# Mutating a minibinder against a YqcC-like protein

The target is a YqcC-like domain-containing protein. Its binding site combines helices rich in nonpolar side chains with neighboring loops.

Target sequence: MYQQTQAYLNQLSALLKKHEMWQSTPIEAHKLQSQVPFCHDTMAFDQWLQFVFIETIQQLITLEQPLPRNFAIAPMAEMFLVGKAGAEHVIALLSELDAFLGEAND

The binder has 64 residues and meets the site with two helices.

Starting sequence: SPEARALAKWIELVRLFIGFAKQVVESLRPFAEQGNPESKDLFDALQGEVAAIKKWLRELEAMQ

Predicted starting complex, target first:
């Protein structure tokens, strides 16, 4: 489980870098203090993926903690990344990750 | 109406996200409380996100 999740994070990072959606400098700490989902008032969704989503899952893997289940990030990416070059590749990868970790217990 | 369907879909997606964020907060909590700096920063950020999303979700639901 952790190995496959790590592989998805590596692929996501690589796609973001490939499509110029990766920031090489640290994000300013105050931008994480948002009153809007996905920090949408302080950063772009691709920055949120890089500095919140990827960082969070990576830390859970490192700390050997339970990974979140039953979530969906791909629909959010569809909404926020519309029109960006390479968005369809990012969305497809997030759909695979959603299915792997977010298997519905519905 | 198309607007009502879009709002309902958005509310459902926000609910799924809050489930993600709450799980992450609970998984990081013991390490943030131990003073691990990286865990503390992410814990605080996501805890703030959970609070913001809950408020926003109530506002969206009131628009239905």
């Amino acid at each position: 489980m952790y190995q496959q999740t790590q592989a998805y994070l590596n692929q996501l990072s690589a796609l973001l870098k490939k499509h110029e959606m990766w920031q090489s400098t640290p994000i300013e700490a105050h931008k994480l203090q948002s009153q809007v989902p996905f920090c949408h008032d302080t950063m772009a969704f691709d920055q949120w993926l890089q500095f919140v989503f990827i960082e969070t899952i990576q830390q859970l893997i490192t700390l050997e903690q339970p990974l979140p289940r039953n979530f969906a990030i791909a629909p959010m990416a569809e909404m926020f990344l519309v029109g960006k070059a390479g968005a369809e590749h990012v969305i497809a990868l997030l759909s695979e990750l959603d299915a792997f970790l977010g298997e519905a217990n519905d | 109406s198309p607007e009502a369907r879009a709002l309902a879909k958005w509310i459902e997606l926000v609910r799924l996200f809050i489930g993600f964020a709450k799980q992450v907060v609970e998984s990081l909590r013991p390490f943030a409380e131990q003073g691990n700096p990286e865990s503390k920063d992410l814990f605080d950020a996501l805890q703030g996100e959970v609070a913001a999303i809950k408020k926003w979700l109530r506002e969206l639901e009131a628009m239905q």

All structures here are computer models, and every effect on binding is predicted from them rather than measured. Each mutant is compared with the reference, the best design up to that point.

## L13Y

L13Y, in binder helix 1, is computed to be favorable. Tyrosine lies against target Pro75 and Met76, just as leucine does. Its broader ring may cover them better, though unchanged partners leave the reason uncertain. L13Y enters the reference.

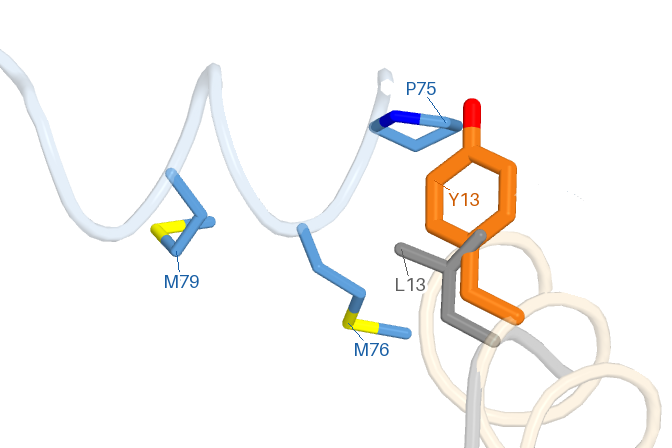
L13Y beside target Pro75, Met76 and Met79, with the old side chain gray, the new one orange and target residues blue. Only one of the repeated predictions is pictured each time, with dashes for its possible hydrogen bonds; the discussion ignores those that don't recur across predictions.

## F20M/A52L

F20M/A52L ranks lower and is set aside. In helix 1, methionine keeps the phenylalanine's contacts with target Pro68 and Phe71 but loses Phe53. In helix 2, leucine meets target Gln35 and Val36, as alanine does. This mutant alone cannot tell us which mutation is responsible.

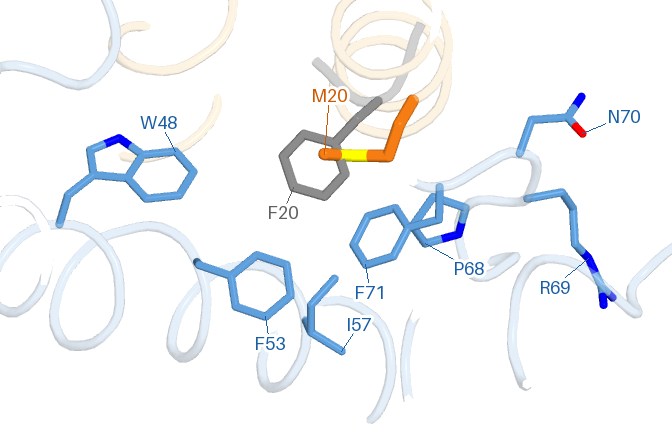
F20M among target Trp48, Phe53, Pro68 and Phe71.

## D41L

Predicted affinity is higher with D41L. Binder Asp41, in helix 2, has no steady partner on the target, whereas leucine reaches target Leu32. Replacing a charged group with a hydrocarbon probably extends the buried nonpolar surface. The mutation is kept.

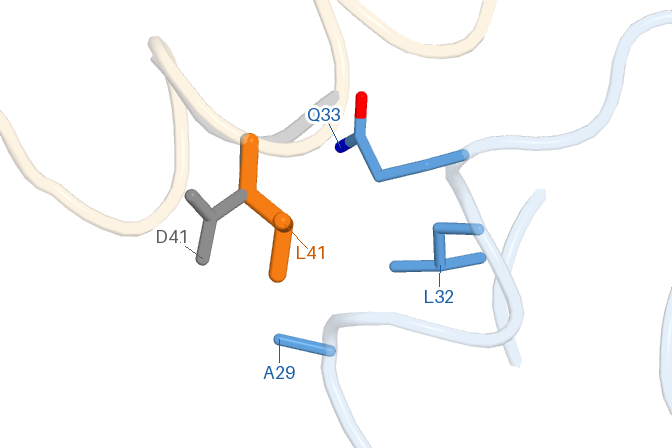
D41L near target Ala29, Leu32 and Gln33.

## F20M

F20M alone ranks about level with the reference, which keeps Phe20. Methionine again gives up target Phe53 while holding Pro68 and Phe71, so a flexible nonpolar chain seems an adequate substitute for the ring. The earlier loss may therefore come from A52L or from the pairing, although the reference has since changed.

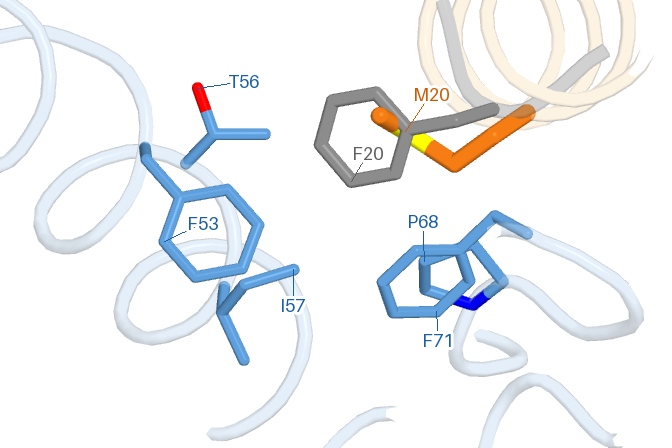
F20M with target Phe53, Thr56, Ile57, Pro68 and Phe71.

## L28W/E38Q

L28W/E38Q is expected to hurt and is not adopted. Binder Leu28 rests against target Leu60, while the larger tryptophan only grazes Gln59, Leu60 and Leu63. Binder Gln38 loses the hydrogen bond that the Glu38 backbone makes to target Gln59. Either a poorly seated ring or the missing bond could account for the loss.

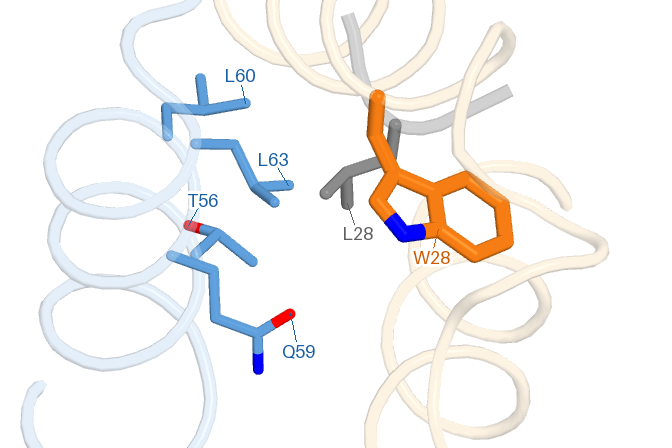
L28W facing target Gln59, Leu60 and Leu63.

## V14D/F20Y

V14D/F20Y is far inferior by the score, so the reference stands. Binder Tyr20 retains target Phe53, Pro68 and Phe71 and adds a hydrogen bond to Thr56. Binder Val14 brushes target Met76, and aspartate there brushes both Pro37 and Met76. A carboxylate in such nonpolar surroundings may shed water without compensation, but the two mutations are not separated here.

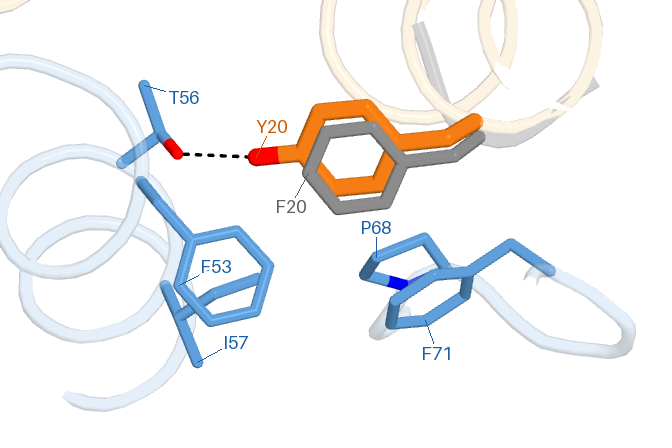
F20Y beside target Phe53, Thr56, Pro68 and Phe71.

## E49R

E49R, in helix 2, is computed to be strongly unfavorable. Binder Glu49 sits against target Pro37 and Phe38 and hydrogen-bonds to the backbone of Phe38 and Cys39. Arginine bonds instead to the backbone of target Leu32, Gln33 and Ser34. A carboxylate can accept hydrogen bonds from backbone NH groups, which arginine's side chain cannot, and this likely explains the loss. Glu49 stays.

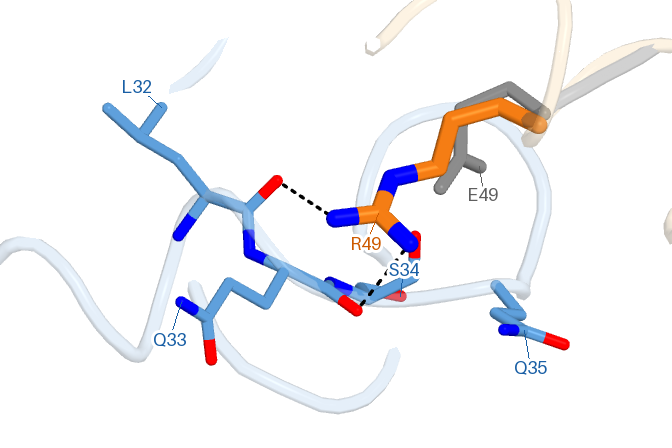
E49R near target Leu32, Gln33 and Ser34, with the old binder laid onto the new pose.

## E38K

E38K ranks higher and becomes the reference. Binder Glu38 engages target Gln59 only through a backbone hydrogen bond. Lysine lies along target Glu55 and Gln59 and forms a salt bridge with Glu55, plausibly turning charge repulsion into attraction. In the binder's loop, Asn36 also gains a hydrogen bond to target Gln59.

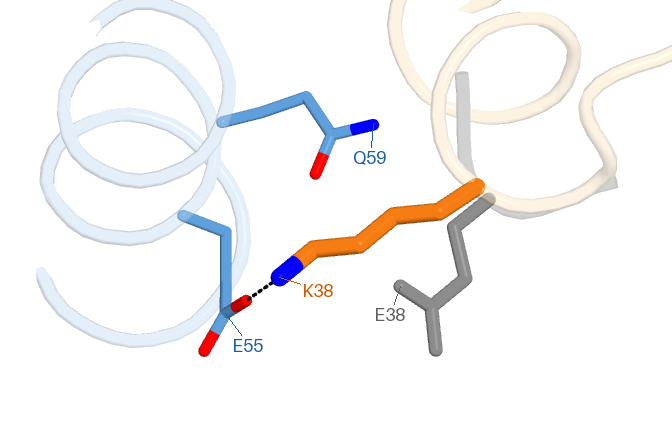
E38K with target Glu55 and Gln59.

## L16V/L28V

Predicted affinity is much lower for L16V/L28V, and both leucines remain. Binder Val16 settles against target Phe71 and Ala72, which leucine only skims, but binder Val28 nearly loses touch with target Leu60. Valine is shorter than leucine and less comfortable in a helix, so reach or helix stability may suffer. Neither mutation can be blamed individually.

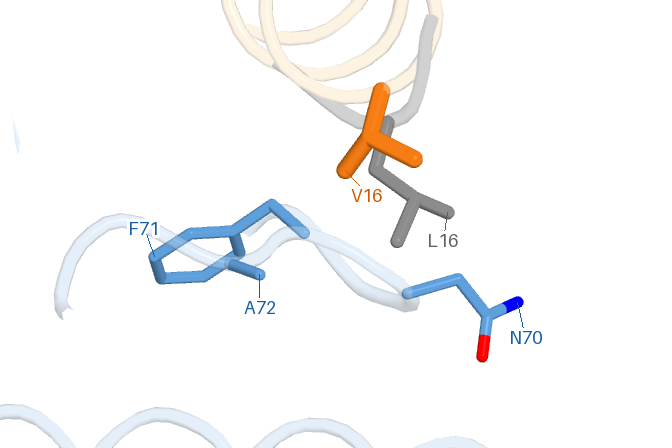
L16V next to target Asn70, Phe71 and Ala72.

## I53S

I53S is expected to help and is carried forward. Binder Ile53, in helix 2, contacts target Pro37 and Phe38, whereas serine just grazes Pro37. Meanwhile, binder Glu49 trades its packing against target Phe38 for a hydrogen bond to Trp48. A smaller neighbor may let the glutamate settle differently; serine's own contacts do not explain the gain.

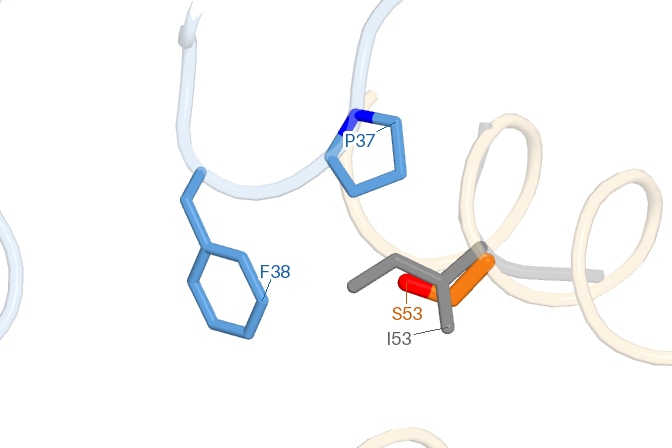
I53S beside target Pro37 and Phe38.

## L16Y

L16Y ranks far lower and is dropped. Binder Leu16 lightly touches target Asn70, Phe71 and Ala72, while tyrosine contacts and hydrogen-bonds to target Asn105. Other contacts shift, and binder Glu49 loses its bond to target Trp48. The long ring may fit poorly beside the target loop. A new hydrogen bond evidently does not guarantee a better design.

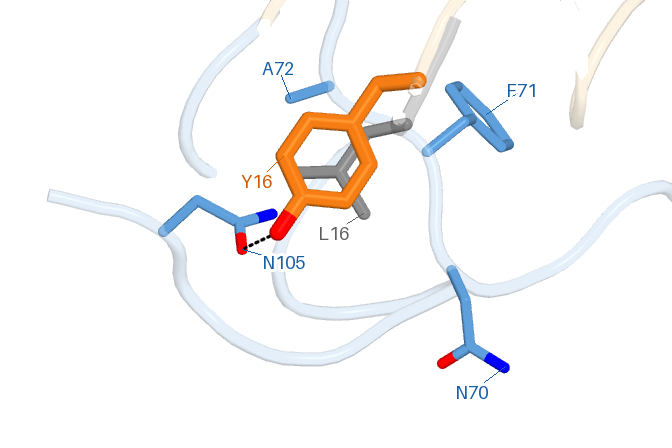
L16Y with target Asn70, Phe71, Ala72 and Asn105.

## F20W

F20W is inferior by the score. Tryptophan keeps the phenylalanine's target partners, Phe53, Ile57, Pro68 and Phe71, and adds Trp48. The contacts alone do not explain the loss, though the bulkier ring may crowd this pocket. The reference retains Phe20.

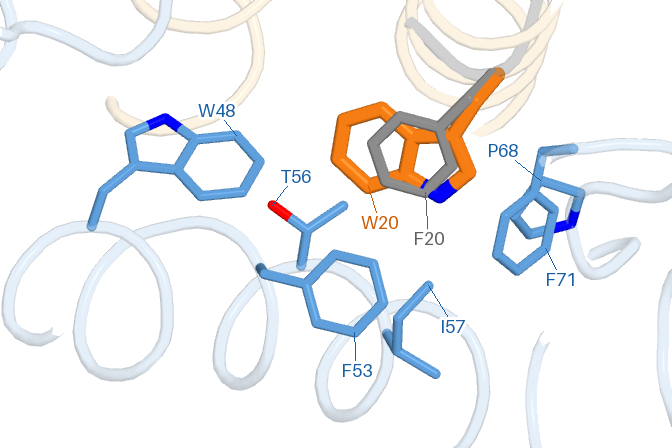
F20W among target Trp48, Phe53, Ile57, Pro68 and Phe71.

## F20Y

F20Y by itself is computed to be roughly neutral and is not kept. Tyrosine holds target Phe53, Pro68 and Phe71, loses Ile57, and here makes no hydrogen bond to Thr56. This tolerance points to V14D as the likely liability in V14D/F20Y, with the caution that the backgrounds differ.

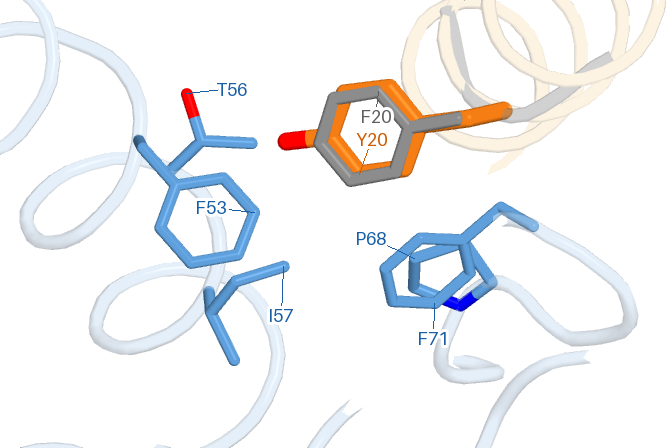
F20Y amid target Phe53, Thr56, Ile57, Pro68 and Phe71.

## W10L/V24S

W10L/V24S is superior by the score, and both helix 1 mutations join the reference. Binder Leu10 keeps target Met79 but gives up the tryptophan's contact with Met76. Binder Val24 presses on target Thr56 and Pro68, while serine only skims these and Leu60. Elsewhere, binder Leu16 closes onto target Phe71 and Ala72, and binder Ser27 onto target Pro66. Smaller side chains may let the helix seat better, but the credit belongs to the pair.

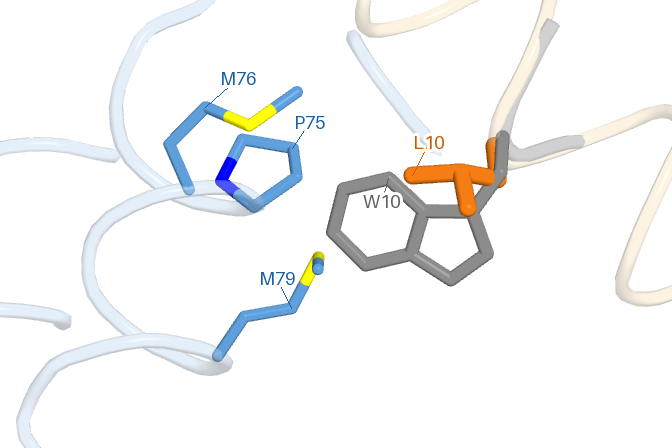
W10L near target Pro75, Met76 and Met79.

## S27R

S27R leaves predicted affinity about the same. Like serine, arginine contacts target Leu60 and Pro66 and hydrogen-bonds to the Pro66 backbone. Its extra length and charge find no new partner, which may be why little changes. Ser27 stays in the reference.

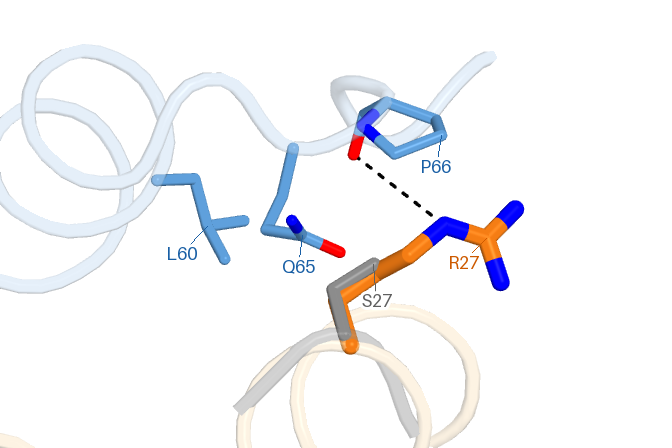
S27R alongside target Leu60, Gln65 and Pro66.

## F20N

F20N is expected to hurt severely and is discarded. Asparagine hydrogen-bonds to the backbone of target Arg69 and Asn70 but abandons Phe53 and Ile57. Binder Gln23 also loses its hold on target Pro68 and Arg69. Since methionine and tyrosine are tolerated here, the likely problem is the loss of nonpolar bulk.

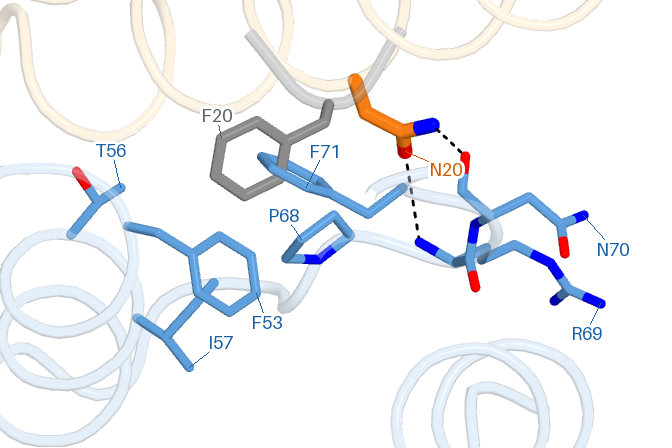
F20N with target Phe53, Ile57, Arg69, Asn70 and Phe71.

## L10K

L10K ranks about the same as the reference, which keeps Leu10. Both side chains lean on target Met79. Lysine's hydrocarbon stem can probably stand in for leucine while its charged tip stays in water.

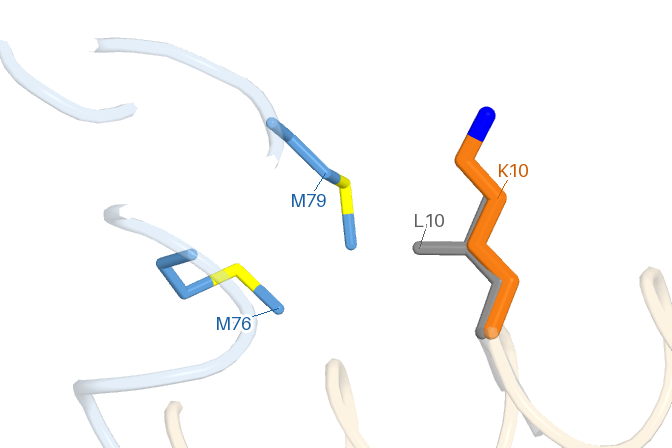
L10K beside target Met76 and Met79.

## The best-ranked design

The best design carries W10L/L13Y/V24S/E38K/D41L/I53S. It ranks far higher than the start, and its interface is predicted with confidence.

Final sequence: SPEARALAKLIEYVRLFIGFAKQSVESLRPFAEQGNPKSKLLFDALQGEVAASKKWLRELEAMQ

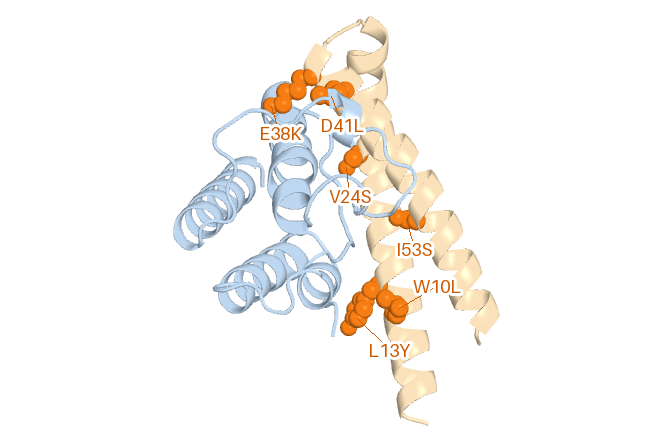
The whole final complex, with the target pale blue, the binder pale orange and side chains that differ from the start as orange spheres.

## What this target wants from a binder

On binder helix 1, the predictions favor a largely nonpolar face. Position 20 needs a side chain of about phenylalanine's size for the pocket formed by target Phe53, Ile57, Pro68 and Phe71; methionine and tyrosine also serve. Tyrosine is favored at 13, against target Pro75, and leucine remains the best-supported choice at 16 and 28. Smaller residues at 10 and 24 are favored as a pair, while 10 tolerates lysine and 27 arginine. Binder Phe17, Phe31 and, on helix 2, Trp56 add nonpolar contacts but are untested.

On helix 2, the predictions favor lysine at 38 opposite target Glu55, leucine at 41 against target Leu32, glutamate at 49 for the backbone of target Phe38, and serine over isoleucine at 53.

They argue against asparagine or tryptophan at binder position 20, tyrosine at 16, arginine at 49 and, less directly, aspartate at 14 and leucine at 52. Above all, they discourage gaining a hydrogen bond at the expense of a side chain that already suits its surroundings.